User: The target is small ribosomal subunit protein bS20 from the Bacteroidota/Chlorobiota group: MPQHASAVKRVRQSAARRLRNREHRSRMRTMVKRLLQTEDASVAKDLYPETQAYLDRLVTKGIIHRNKSAHYKSQISLHLNKVAR

The starting binder is a nanobody, numbered sequentially rather than by an antibody scheme: QVQLVESGGGMVQPGGSLRLSCAASGFTFIFYDMSWVRRAPGKGPEWVSTIKFEEGSTSYAESVEGRFTISRDNAKNTLYLQMNSLKPEDTALYYCAKESIMGPPGEYDYWGQGTQVTVSS

Co-folded model of the target and the binder:
């Protein structure tokens, strides 16, 4: 199974990194918002592992602070408990 | 259990058109950039097109720009590739690919089995 098939070369300049980091933060906000807007317990439960993994990766890469990740995780956990009832 | 199932391939004459589909399941489709990648006989994989999650920003390899259009229907978890003005060099096995989270563009963690496109007189 091929792992790499892109002809697109990665730009290493810091301007490209700042743009990519902004895209990651936007994607993060979208993922969290969609999870928090979901009222179906099964769907919300399915979204959580991917959202949690992404938050963790963003902290590891220094794109967001661990406190922001912890805040979102707390919101998500409360929501999951709410919709599971 | 990520699953990507391509369809819509076939034989077509040069100048013809085909529309490929990819049914996605086992992951949250709307969170991922999706790509079409092709493999011609005896060659390595070649990136064809990518569509970004949610808003649908698209990009294309130079060899297909203006002829192919990638699209997605997030409600149906389906990726599409409209291929127009097909040429013999477009003959390949076409794969739907899920881009990895956090990876650089073109890093994929799952592929379908592919759908064959053959452009011949």
């Amino acid at each position: 199974m091929p792992q790499h098939a892109s002809a697109v070369k990665r730009v290493r300049q810091s301007a490209a990194r700042r743009l990519r980091n902004r895209e990651h933060r936007s994607r993060m906000r979208t993922m969290v918002k969609r999870l928090l807007q979901t009222e179906d317990a099964s769907v919300a439960k399915d979204l959580y592992p991917e959202t949690q993994a992404y938050l963790d990766r963003l902290v590891t890469k220094g794109i967001i602070h661990r406190n922001k990740s912890a805040h979102y995780k707390s919101q998500i956990s409360l929501h999951l408990n709410k919709v599971a009832r | 259990q990520v699953q990507l199932v391509e369809s819509g391939g076939g034989m077509v004459q040069p100048g013809g058109s085909l529309r490929l589909s990819c049914a996605a399941s086992g992951f949250t489709f709307i969170f991922y950039d999706m790509s079409w990648v092709r493999r011609a006989p005896g060659k390595g994989p070649e990136w064809v097109s990518t569509i970004k999650f949610e808003e649908g920003s698209t990009s294309y390899a130079e060899s297909v720009e203006g002829r192919f259009t990638i699209s997605r229907d997030n409600a149906k978890n389906t990726l599409y590739l409209q291929m127009n003005s097909l040429k013999p060099e477009d003959t390949a096995l076409y794969y739907c690919a899920k881009e990895s989270i956090m990876g650089p563009p073109g890093e994929y963690d799952y592929w379908g089995q592919g759908t064959q496109v053959t452009v011949s007189s």

Expert: Nothing here is measured; all structures and effects on binding are computed predictions.

User: Do the binder substitutions F31->Y, P104->G and G106->R reduce binding?

Expert: Yes, they reduce predicted binding. In CDR1, F31 rests against target M31 and L47, a greasy patch that may not suit tyrosine's hydroxyl. P104 and G106 in CDR3 only graze the target, though replacing them could alter loop flexibility. The variant has no reliable pose, so the cause is uncertain.

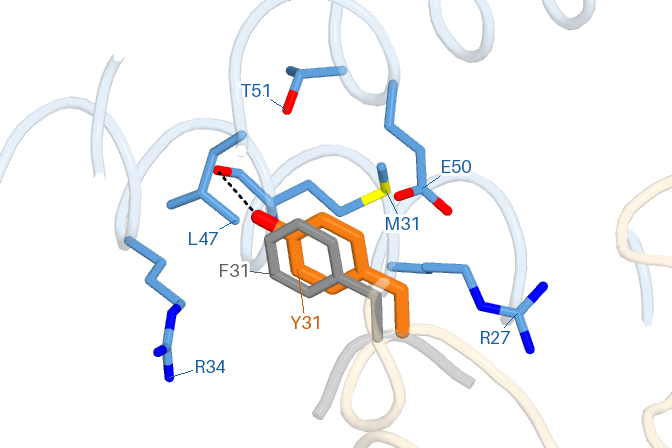
F31->Y near target M31 and L47, with the old side chain gray, the new orange and target residues blue. Here and below, any dashes link polar atoms that lie close in one sampled model; the text follows the consensus of the predictions, so the two can differ.

User: Would the binder bind better or worse after T28->N, E54->D and M102->F?

Expert: Far better, by prediction, making this the best design so far. The pose shifts. N28 keeps the hydrogen bond to target E50, adds one to the backbone of target D46 and touches L47. In CDR2, D54 stays against target T30 but trades its hydrogen bond there for a backbone one to target R34. F102 meets the same target residues as methionine: H24, Y54, R57, L58 and K61. Its rigid ring may fill that site better, though no substitution can take sole credit.

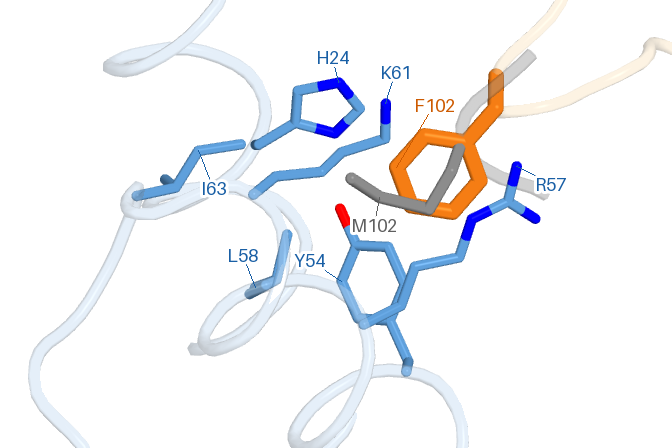
M102->F among target H24, Y54, R57, L58 and K61.

User: Is binding enhanced by F31->Y, Y32->T and F53->W?

Expert: No, predicted binding is greatly diminished. Y32 hydrogen-bonds to target E50, while F53 in CDR2 lies against target R27, T30 and M31. Threonine may be too short and tryptophan too bulky, but the variant cannot be placed reliably.

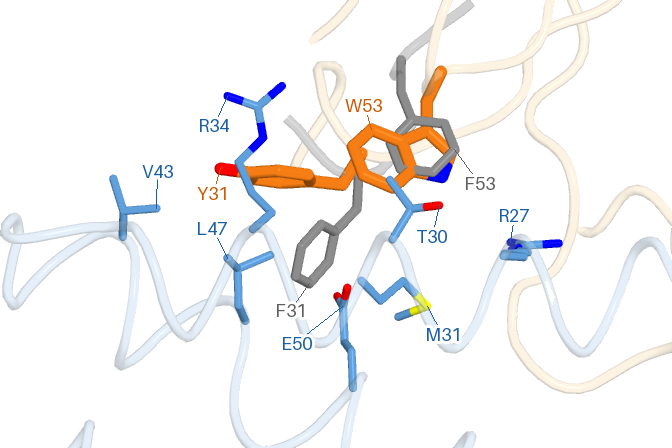
F31->Y and F53->W near target R27, T30 and M31.

User: After I30->D, Y32->H and I101->W, does binding go down?

Expert: Yes, it is predicted to fall sharply. D30 forms a salt bridge with target R34 but loses isoleucine's contact with L47. H32 still hydrogen-bonds to target E50. In CDR3, W101 extends beyond target R27 and Y54 to H24, M31 and E50. The pose shifts and N28 loses its bond to target D46, so the larger ring may gain contacts by displacing its neighbours.

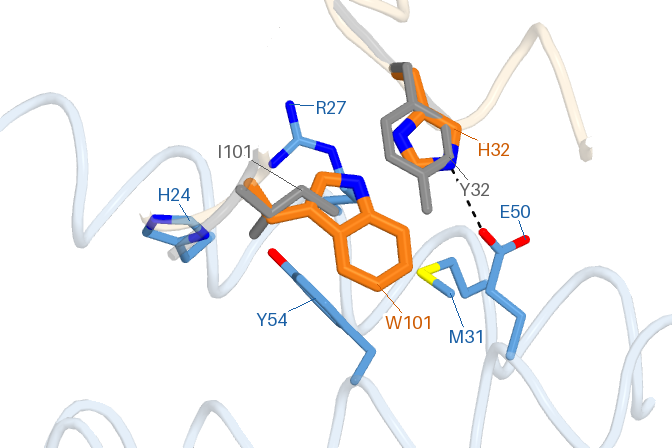
I101->W and Y32->H near target R27, E50 and Y54, with the old binder laid onto the new pose.

User: Would D33->N, S100->R and E107->D bind less well than the best design so far?

Expert: No, binding is expected to improve, and all three carry forward. In CDR1, N33 gives up aspartate's salt bridge and only brushes target R27. Positions 100 and 107 in CDR3 make no lasting target contact before or after. The contacts do not explain this gain.

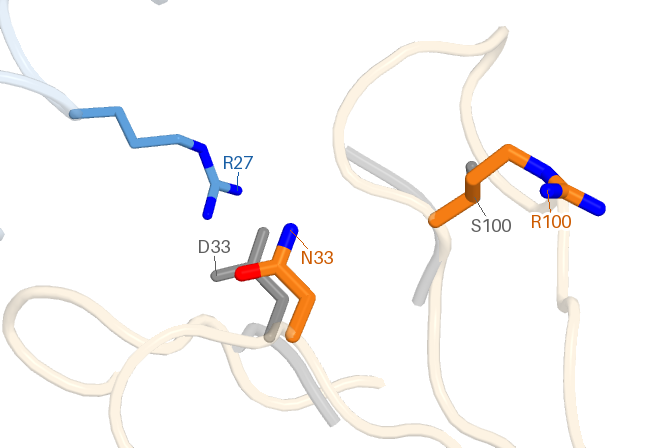
D33->N and S100->R with target R27.

User: Do F31->E, F53->Y and I101->D reduce binding?

Expert: Yes, predicted binding drops greatly, and no dependable pose emerges. F31 covers target M31 and L47, and I101 leans on target R27 and Y54. Burying carboxylates there probably costs too much in lost hydration. The effect of adding a hydroxyl at 53 cannot be separated.

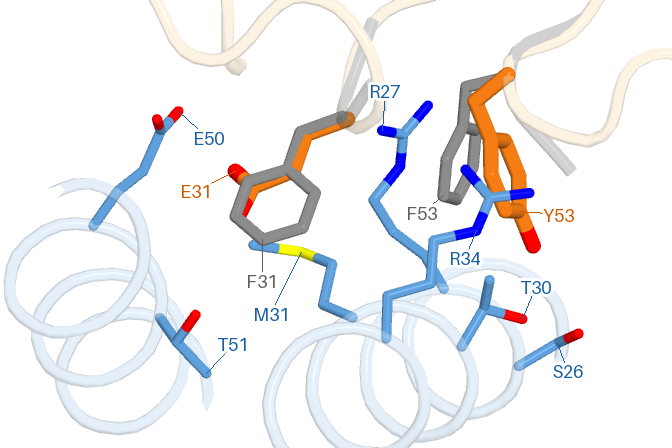
F53->Y and F31->E near target T30 and M31, with the variant laid onto the earlier pose.

User: Is binding better or worse after N28->K, F31->H and F102->Y?

Expert: Far worse, the prediction says. Lysine may not reproduce N28's hydrogen bonds to target D46 and E50, and both phenylalanines become more polar beside hydrophobic target residues, M31 for position 31 and L58 for 102. Without a trustworthy pose, these remain possibilities.

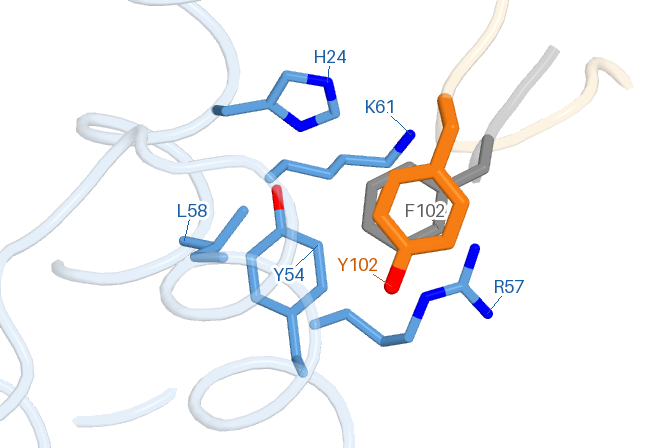
F102->Y among target H24, Y54 and L58.

User: Do N28->D, F31->V and F53->L enhance binding?

Expert: No, modelled binding is diminished. D28 gains a salt bridge to target R34 but puts negative charge near its former partner E50, which probably repels it. The smaller V31 keeps target M31 but loses L47, and L53 exchanges target T30 for E23. New bonds from binder N33 and K52 to target E23 apparently do not compensate.

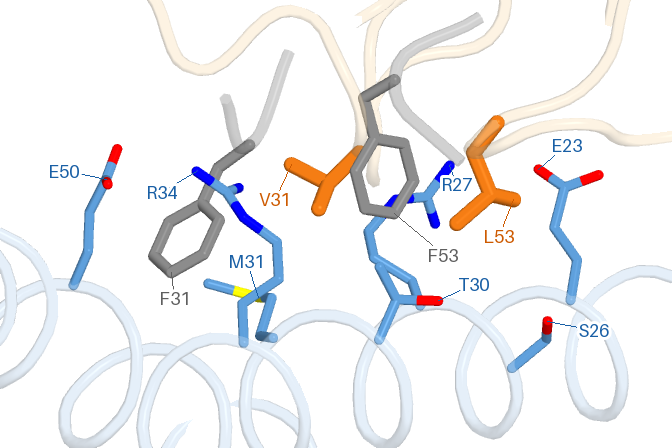
F31->V and F53->L near target E23, R27, T30 and M31.

User: With I30->E, E55->G and S57->E, does binding go down?

Expert: No, it is predicted to go up, and this becomes the best design so far. E30 gives up isoleucine's contact with target L47 but lies along R34 and forms a salt bridge with it. G55 and E57 in CDR2 have no stable target contact. Binder N33 and K52 now bond to target E23, while some contacts lapse, including N28's with target D46. The new charge pairs plausibly outweigh those losses.

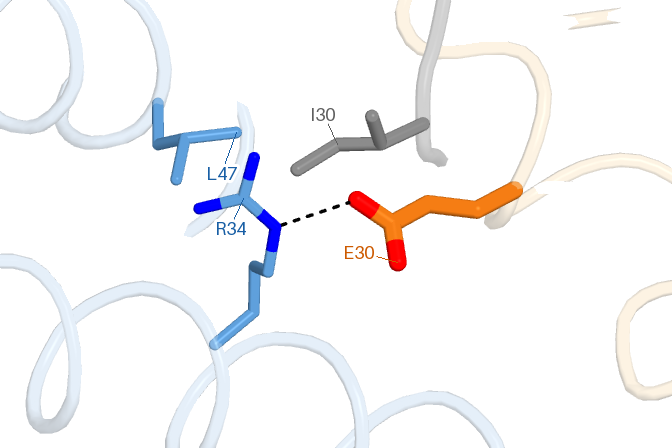
I30->E beside target R34 and L47.

User: Would a variant with N28->F, F31->D and I101->D bind less well?

Expert: Yes, far less well by prediction, with its placement unresolved. Phenylalanine's side chain cannot replace N28's hydrogen bond to target E50. The aspartates probably fit poorly where F31 meets target M31 and L47 and I101 meets target Y54.

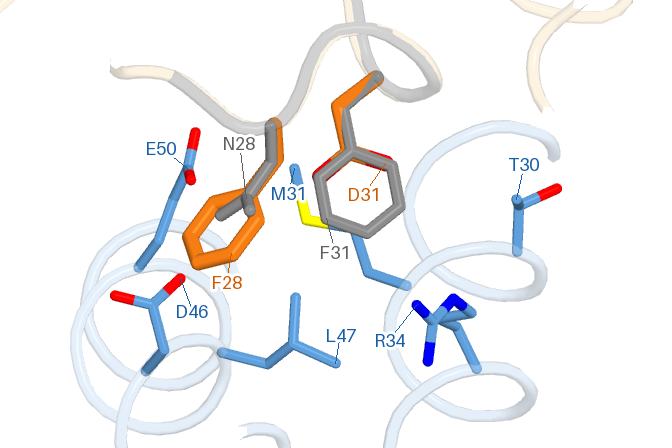
F31->D and N28->F near target M31, L47 and E50, with the variant laid onto the earlier pose.

User: Do N28->T, E30->I and N33->Y reduce binding?

Expert: Yes, the predicted reduction is large. These CDR1 residues bond to target E50, R34 and E23, respectively. Isoleucine cannot form E30's salt bridge, and tyrosine may crowd position 33, but the new pose is too uncertain to tell.

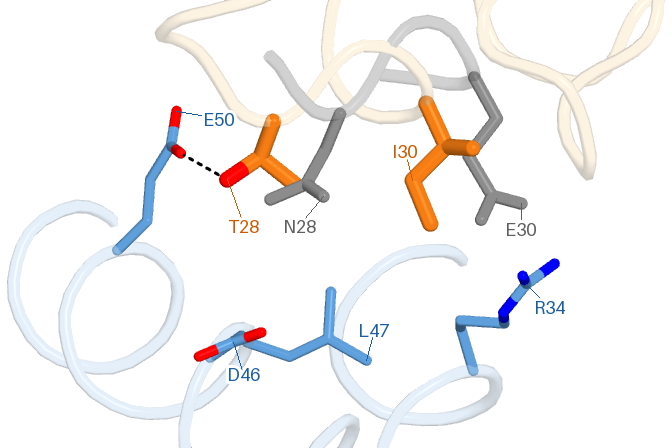
N28->T and E30->I near target R34 and E50.

User: Would binding be better or worse after N28->T, E30->I and F31->Y?

Expert: Worse, as modelled. T28 keeps the hydrogen bond to target E50, while I30 touches target R34 without a salt bridge. Y31 retains target M31 but leaves L47 for R34 and E50, and binder Y32 stops packing against target E50. Both the missing charge pair and the altered packing could contribute.

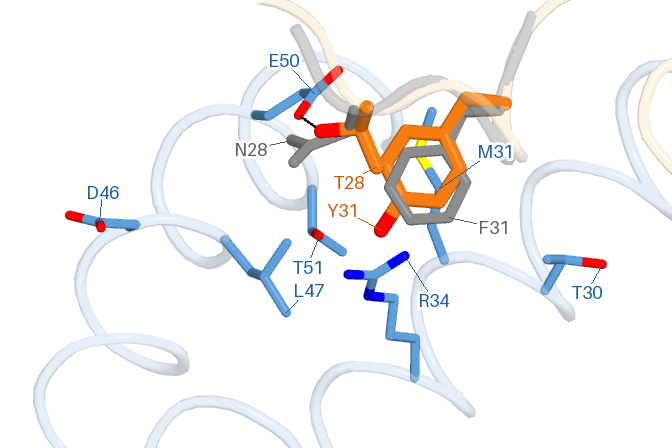
F31->Y and N28->T near target M31, L47 and E50.

User: Is binding enhanced by F31->Y, F53->W and F102->S?

Expert: No, it is predicted to be much diminished, with no convincing pose. Serine is probably too small for F102's site around target Y54 and L58. The other substitutions enlarge rings already in contact, F31 with target M31 and L47, and F53 with target E23, S26, R27 and T30.

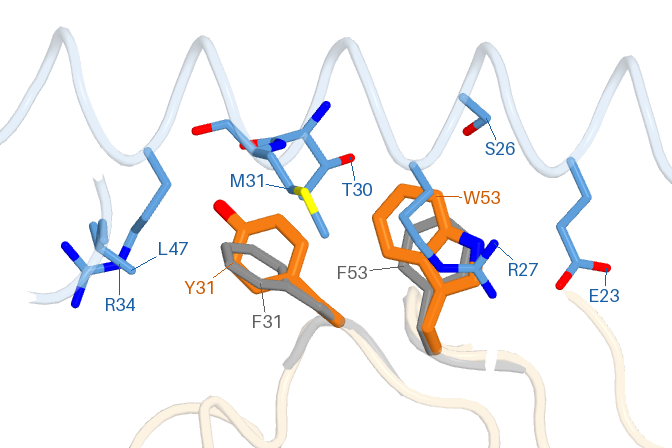
F31->Y and F53->W near target R27, T30 and M31, with the variant laid onto the earlier pose.

User: After N28->T, N33->D and F102->M, does binding fall?

Expert: Yes, computed binding falls steeply with these starting residues restored. The pose shifts: T28 touches target L47 instead of bonding to E50, and D33 leaves target E23 for a salt bridge with R27. M102 keeps the ring's neighbours. This agrees with the earlier gains without isolating their source.

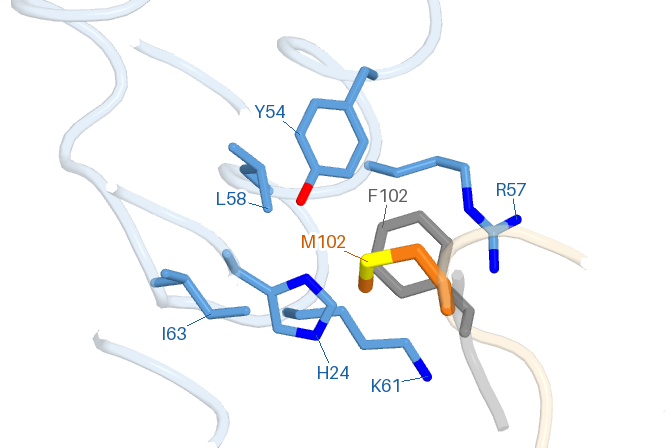
F102->M among target H24, Y54 and L58.

User: Would F31->I, F53->W and D54->I bind less well than the best design so far?

Expert: Yes, much weaker binding is expected. I31 keeps target M31 but loses L47. W53 retains phenylalanine's contacts and adds a hydrogen bond to target E23, yet binder N33 and N28 lose theirs to target E23 and E50. Position 54 only skims target S26 either way, so disruption around CDR1 seems the likelier cause.

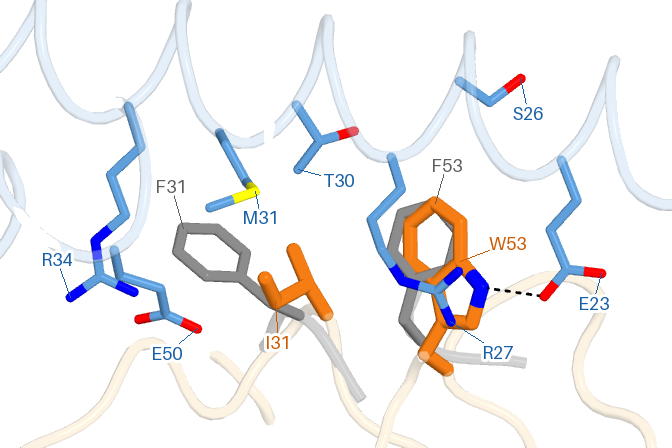
F31->I and F53->W near target E23, R27 and M31.

User: Do E30->I, N33->Y and R100->K reduce binding?

Expert: Yes, by a wide predicted margin. I30 loses the salt bridge to target R34. Y33 still hydrogen-bonds to target E23 and now presses against it, but the pose shifts and binder K52 loses its salt bridge there, perhaps displaced by the ring. Position 100 still has no lasting contact.

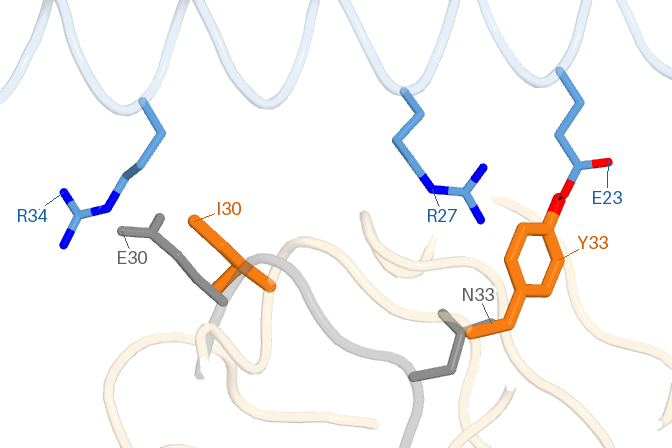
N33->Y and E30->I near target E23, R27 and R34.

User: Which design is best overall?

Expert: The one from round nine, which has a confidently modelled interface and is predicted to bind far better than the start. It carries T28->N, I30->E, D33->N, E54->D, E55->G, S57->E, S100->R, M102->F and E107->D.

Its sequence is: QVQLVESGGGMVQPGGSLRLSCAASGFNFEFYNMSWVRRAPGKGPEWVSTIKFDGGETSYAESVEGRFTISRDNAKNTLYLQMNSLKPEDTALYYCAKERIFGPPGDYDYWGQGTQVTVSS

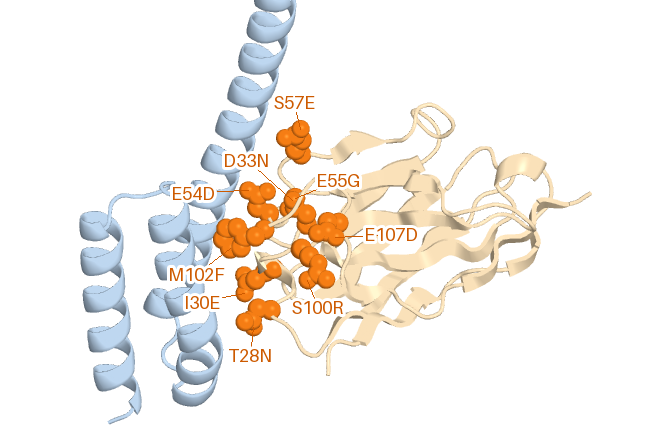
The final complex, with the target pale blue, the binder pale orange and side chains changed from the start as orange spheres.

User: What does this target want from a binder?

Expert: The predictions favor hydrophobic side chains against its helices: binder F31 on target M31 and L47, F53 along target R27 and T30, I101 on target R27 and Y54, and F102 among target H24, Y54, R57, L58 and K61. Around these, they favor polar partners for the target's charges: binder N28 and Y32 for E50, E30 for R34, and N33 and K52 for E23.

They disfavor replacing F31, acids at 28 or 101, larger rings at 53, bulky aromatics at 33 or 101, and more polar residues at 102. Every round changes several positions together, so each preference is an inference.